Minibinder design against a Bizionia thioredoxin family protein

Target sequence: MNFKFIFSALLCFSALFSCKTADAQSIKEVTDNQVAECTSCDLIGEISRAQLVDNPIFNEWFSESYENYELHSDAMKTLNDVSTENLSFKIILGTWCSDSHRDVPRFVKILDFLNIDDKSIEYYALDAEKMSPEKIEETYSVIQVPTFIVYKKDVELNRIVEMSIRTLEEDLAIILTTNDYKNVYAD

Starting binder, 68 residues: QIRLDDEQMEIVGAAVRAIDRFVSRYERTGRKSPGKPLYDRLPRLKYQLKQILLENSPDRRTFKALLE

A model of the two together, with the target as the first chain:
């Protein structure tokens, strides 16, 4: 029984007054510790960016990767010259997956830099067996997480699967400007 | 850049597969001690080794074969 008042990262027990204390209470989540202990908290199914950013358990890795990522200058220059009209994206991830912890926030940062409308981005979470109740992995032929699927006018152009060949933004630039991209599993 | 000969590629591929089996099992079984100290470090190593394999593979077929 761990008393981690600092971390039970708590979700506010708002009903209260006292500045700090009043709220520590609404966090029950359980615990920080706790990140490793909260394995049943993993997200599954269609999710939102807010669920990753507003929940302290997930935001810990999300904000760290997002804030620390340095965008590749030449790739972003290329991407800024590409029209973003009719682009849309599916981000398939695992909240348990260290590769997703690294690359999902990085990809989101790239899209933020390009001013991609939030409604053009869908997020889906798979369980640790890479499955979902809605069969997302079958519907979109997802074999690894993270997977970033890139669409133009609702037609899939290409996808980055598990890890990029170069940086994520360099790979995205190749997807959007050529017909030559092959992810690490394509042959 | 690290260059590997064919035998070194096979050894590194075997290491990646072994780490992947550990990481996948740990993730599927609830991520509980005592495996946590390894789990905190091994995924980064796996990623770095996969990048080395990718850089040294002549094509994607070779890269994928090392991971299967």

The starting binder had three helices. The end of its first helix and the following loop lay against target W96, A128 and E129. Its second helix ran past target S98 and R102 to the E162–I165 loop, and its third met the target's tail around V184 and Y185. All structures and effects described here came from prediction, so real binding may differ. Each candidate was made from the baseline, the best design up to that point, and compared with it. Mutated positions always belong to the binder.

The first candidate changed K to E at position 50, and computed binding went down sharply. In the second helix, K50 had formed a salt bridge with target E162 and rested against M163. The mutant had no reliable predicted placement on the target. Glutamate probably turned an attraction to E162 into a repulsion, and the baseline kept its lysine.

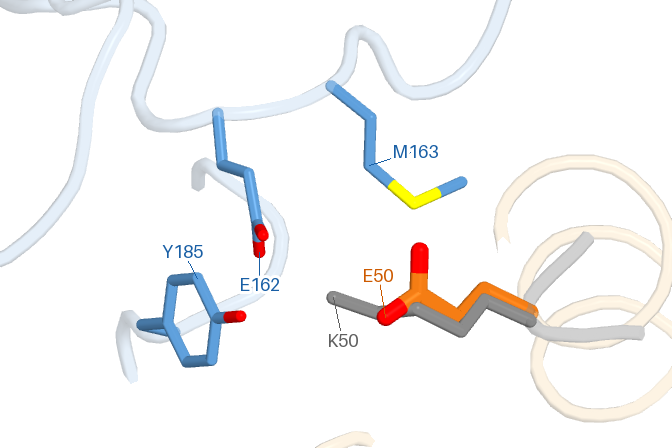
K to E at position 50 beside target E162, M163 and Y185, with the old side chain gray, the new one orange and target residues blue. These views use one predicted model apiece and draw its polar contacts as dashes; the discussion ignores those that don't recur across predictions.

With L to V at position 54, computed binding fell steeply. L54, further along the same helix, had made hydrophobic contact with target I165 and V184, and the valine version could not be docked with confidence. Valine is also nonpolar, but it is shorter and may not have reached this patch. The mutation was dropped.

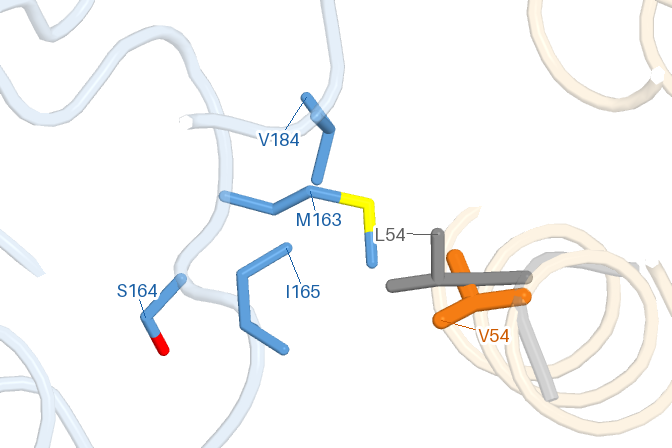
L to V at position 54, with target M163, I165 and V184.

The next candidate combined E to V at position 27, G to N at position 30 and K to Y at position 64. Computed binding went far down. Binder E27 had leaned on target W96, G30 had sat in a loop without lasting contact, and K64 had lain against target Y185 while hydrogen bonding to its backbone. No dependable complex emerged, and the loss could not be assigned to any one mutation. None was kept.

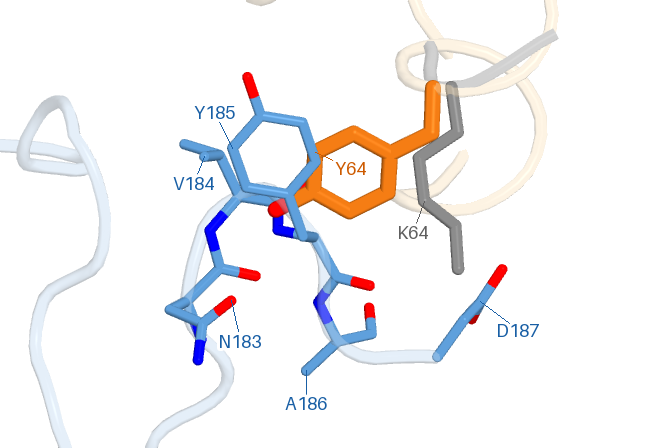
K to Y at position 64, alongside target residues N183 to D187.

Changing R to F at position 28 sent computed binding sharply down. R28, in the first helix, had lain against target A128 and E129. Phenylalanine only grazed target T39, the binder shifted, and its E27 came off target W96. A rigid, uncharged ring may have suited this acidic edge less well than a flexible, positive side chain. The baseline retained arginine.

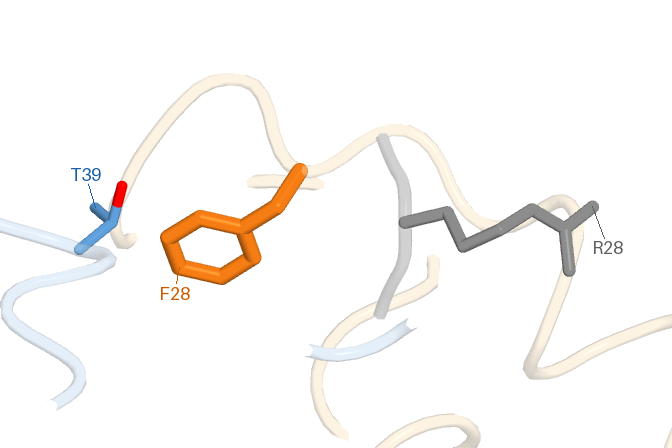
R to F at position 28, with target T39.

K to L at position 36, L to I at position 54 and L to D at position 67 together brought a large fall in computed binding. The predicted placement became uncertain, and the candidate was discarded. Of the original residues, only L54 had steadily touched the target, which made isoleucine's different branching a suspect. The other mutations could also have disturbed the binder's own helices.

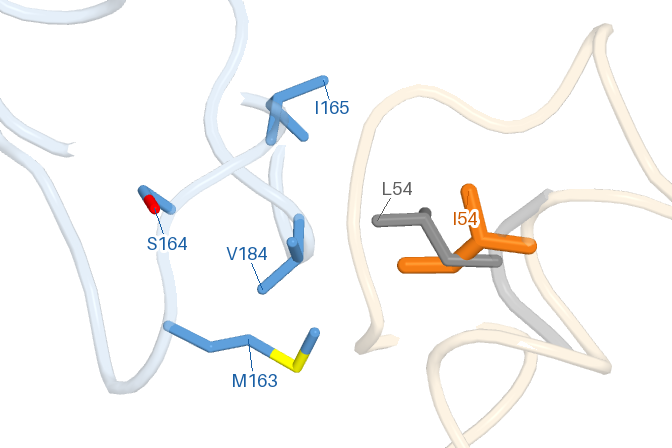
L to I at position 54, near target M163, I165 and V184.

After K to Q at position 50, computed binding was again much lower, with no trustworthy arrangement of the complex. Glutamine can hydrogen bond and would not repel target E162, but it cannot form a salt bridge. Taken with the glutamate result, this suggested that the positive charge itself mattered. K50 stayed.

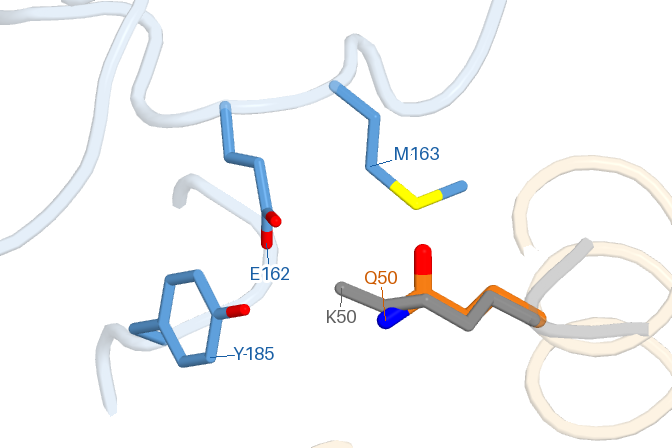
K to Q at position 50, with target E162, M163 and Y185.

The mutation F to W at position 63 lowered computed binding greatly. F63, in the third helix, had rested on target V184, whereas the tryptophan version found no clear seat on the target. The larger ring may have crowded the space beside the tail. It was not carried forward.

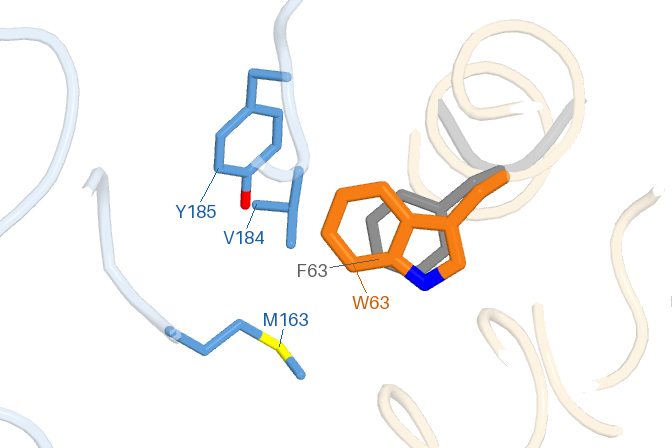
F to W at position 63, near target M163, V184 and Y185.

With K to R at position 46, computed binding went up. This lysine in the second helix had only brushed target D99. In a shifted pose, arginine formed a salt bridge with D99 and a hydrogen bond to target S98. Its longer reach and broad guanidinium group probably let it engage both neighbors without any change of charge. This candidate became the baseline.

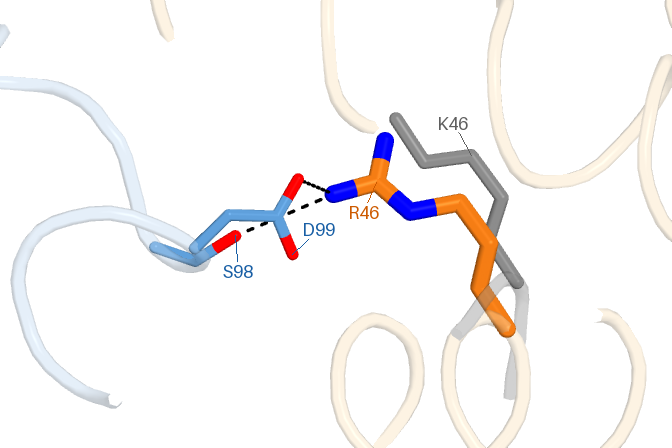
K to R at position 46, with target S98 and D99.

L to A at position 54 took computed binding far below the new baseline. Alanine made no lasting contact where leucine had covered target I165 and V184. The binder also moved, and its R28 left target A128. As with valine, the side chain seemed too short for the patch, so leucine remained.

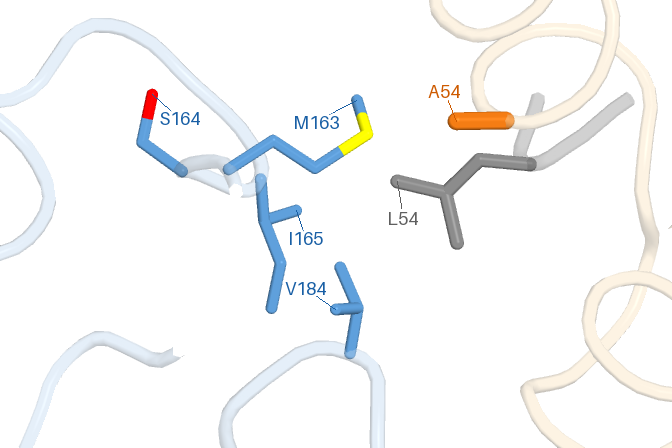
L to A at position 54, beside target M163, I165 and V184.

The candidate with K to R at position 64 raised computed binding. Arginine still lay against target Y185, but its backbone hydrogen bond went to V184 instead of Y185, and it added a salt bridge with D187, the last residue of the target sequence. That extra charge pairing was a likely source of the gain. The pose shifted and binder R28 lost contact with target A128, evidently an affordable loss. The baseline now carried R46 and R64.

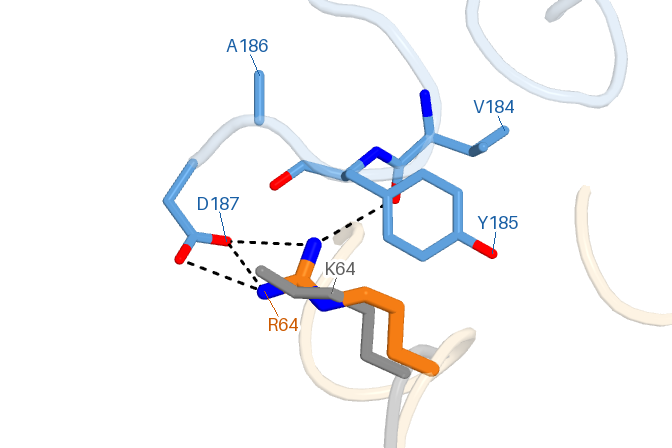
K to R at position 64, with target V184, Y185 and D187.

Changing P to A at position 43 left computed binding about level. Proline, in the second helix, had sat against target S98, which alanine only skimmed. Elsewhere, binder R28 gained a salt bridge with target E129, while binder E27 lost a hydrogen bond to S98. These changes may have offset each other, and the baseline was unchanged.

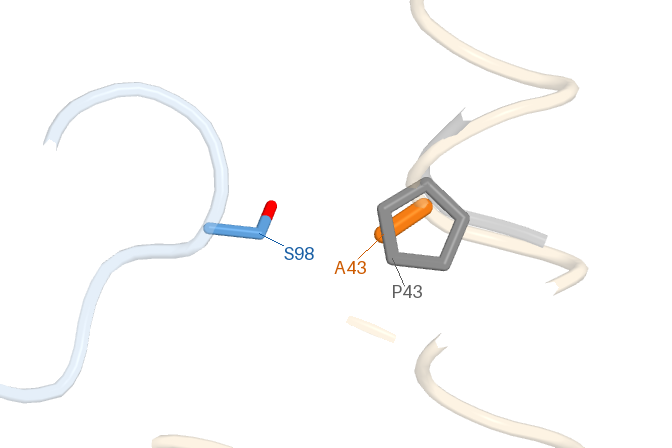
P to A at position 43, with target S98.

The next candidate carried E to D at position 27, Y to L at position 47 and L to A at position 54. Computed binding plunged. Binder E27 had touched target W96 and hydrogen bonded to S98, Y47 had lain against target R102 and M163, and L54 had covered target I165 and V184. All the replacements were smaller, and no convincing complex was predicted. Since alanine at 54 had been damaging alone, this rejected candidate said little about the other two positions.

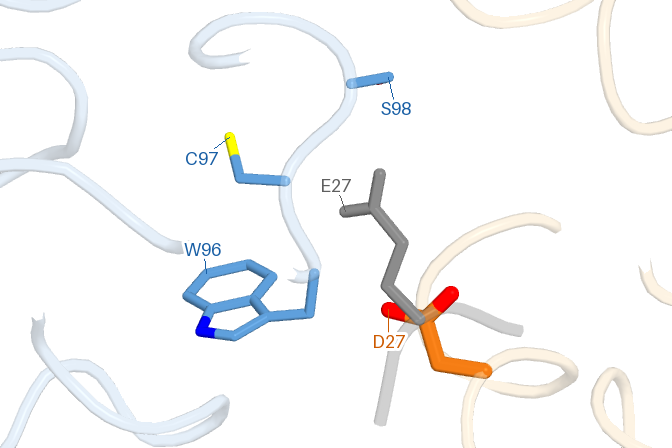
E to D at position 27, next to target W96, C97 and S98.

Combining K to S at position 32, K to Q at position 50 and F to L at position 63 also drove computed binding far down, leaving the placement unresolved. Binder K32, in a loop, had scarcely reached target E37, while F63 had rested on target V184. Glutamine at 50 again removed the charge facing target E162, which could have been enough to explain the result. The set was discarded.

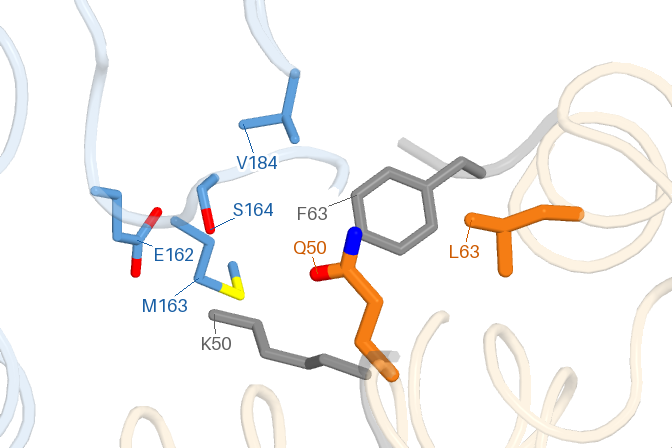
K to Q at position 50 and F to L at position 63, with target E162, M163 and V184.

With D to T at position 5, R to G at position 31 and R to H at position 60, computed binding held roughly steady. Position 5 had no regular contact either way. Glycine gave up the salt bridge from binder R31 to target D42, along with its contact with W96. In a shifted pose, histidine at 60 kept arginine's contacts with target I165, V184 and the N183 backbone. It lay against K182 instead of bonding to its backbone, and added a backbone hydrogen bond to A186. A gain there might have masked a loss at 31, but the effects could not be separated. The baseline stood.

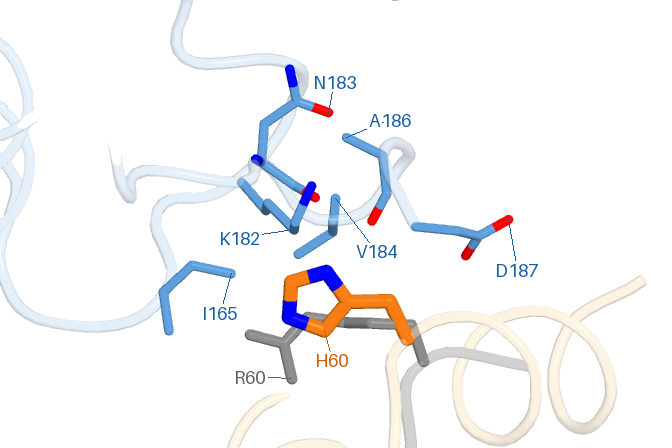
R to H at position 60, with target I165, K182, N183, V184 and A186.

Another candidate joined P to A at position 43, R to H at position 60 and R to K at position 61, and computed binding went up. Histidine made the same contacts with the tail as in the previous candidate. Alanine only skimmed target S98, and position 61 remained at the fringe of target D187. The binder settled differently, bringing its A15, I19 and F63 against target L10, F13 and M163 respectively. The added hydrophobic contact may have helped, but no single mutation could be credited, and alanine at 43 had made little difference alone. All three entered the baseline.

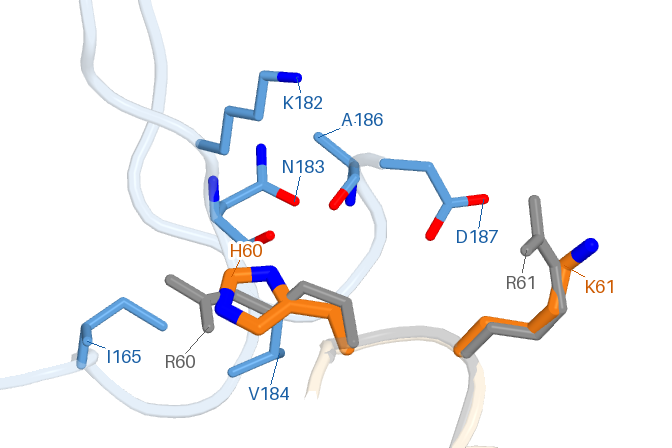
R to H at position 60 and R to K at position 61, with target I165 and K182 to A186, plus D187 (Y185 not drawn).

V to Y at position 12 made little difference to computed binding. Valine, in the first helix, had just reached target L10, and tyrosine found no steady partner. As the pose moved, binder A15 and I19 left target L10 and F13. Their loss at so little cost cast doubt on their importance. The mutation was not adopted.

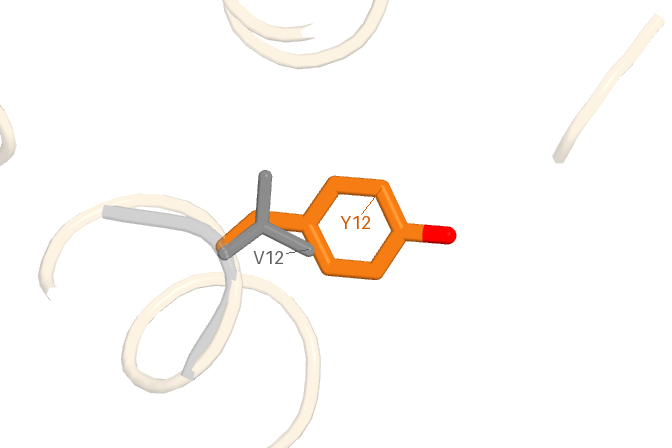
V to Y at position 12, with no target residue close enough to be drawn.

For A to V at position 18, computed binding was essentially unchanged. Alanine had been on the margin of target F13 and F17, but the larger valine made no lasting contact. The pose shifted and binder A15 lost target L10. Extra hydrophobic bulk on this part of the first helix seemed to offer nothing, and A18 stayed.

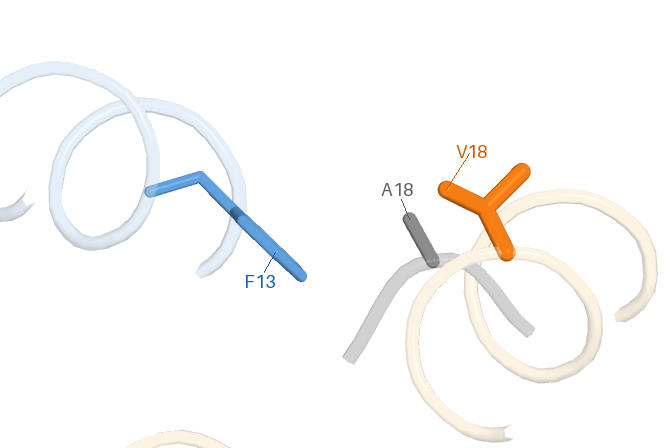
A to V at position 18, with target F13.

Q to E at position 8 also left computed binding about where it was. Glutamine had lain against target F3, while the charged glutamate did not stay in contact. The binder shifted, and its A15 and I19 again parted from target L10 and F13. The first helix's hold on this region appeared loose and dispensable, and the baseline kept Q8.

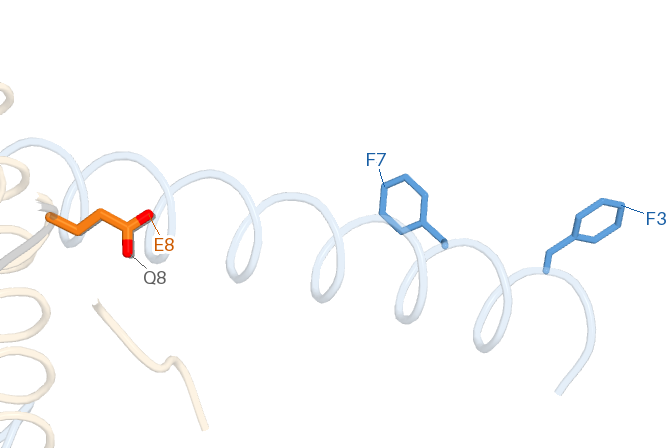
Q to E at position 8, near target F3 and F7.

The best design overall was the baseline carrying A43, R46, H60, K61 and R64. Its computed binding was far above that of the starting binder, and its interface was predicted with confidence.

Final binder: QIRLDDEQMEIVGAAVRAIDRFVSRYERTGRKSPGKPLYDRLARLRYQLKQILLENSPDHKTFRALLE

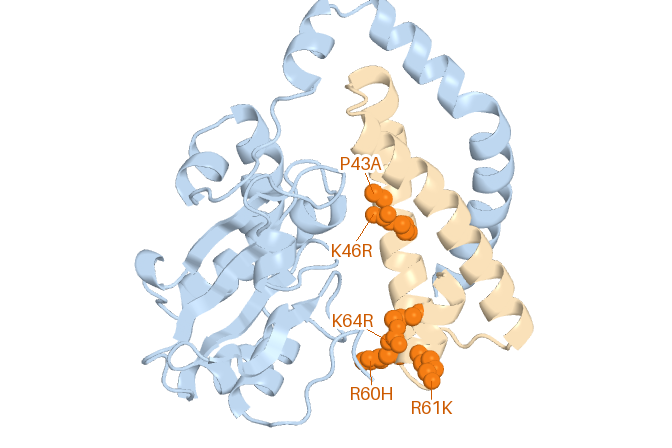
The whole final complex, with the target pale blue, the binder pale orange and side chains that differ from the start shown as orange spheres.

The predictions favored positive side chains facing the target's acidic residues: lysine at binder position 50 for E162, arginine at 46 for D99 and S98, and arginine at 64 for D187 and the tail's backbone. They also favored a closely fitted hydrophobic center, with leucine at 54 on target I165 and V184 and phenylalanine at 63 on M163 and V184. Histidine at 60 fitted the tail, though it was never tested alone. Binder Y47 against target R102 and M163, and binder E27 and Y39 at target W96 and S98, also formed part of the interface without being individually tested.

The changes to avoid, by these predictions, were removing or reversing the charge at 50, shortening the side chain at 54, enlarging the ring at 63 and putting phenylalanine at 28. The mutations tried at 8, 12 and 18, near the target's N-terminal helix, barely moved computed binding, so the predictions gave priority to the second and third helices.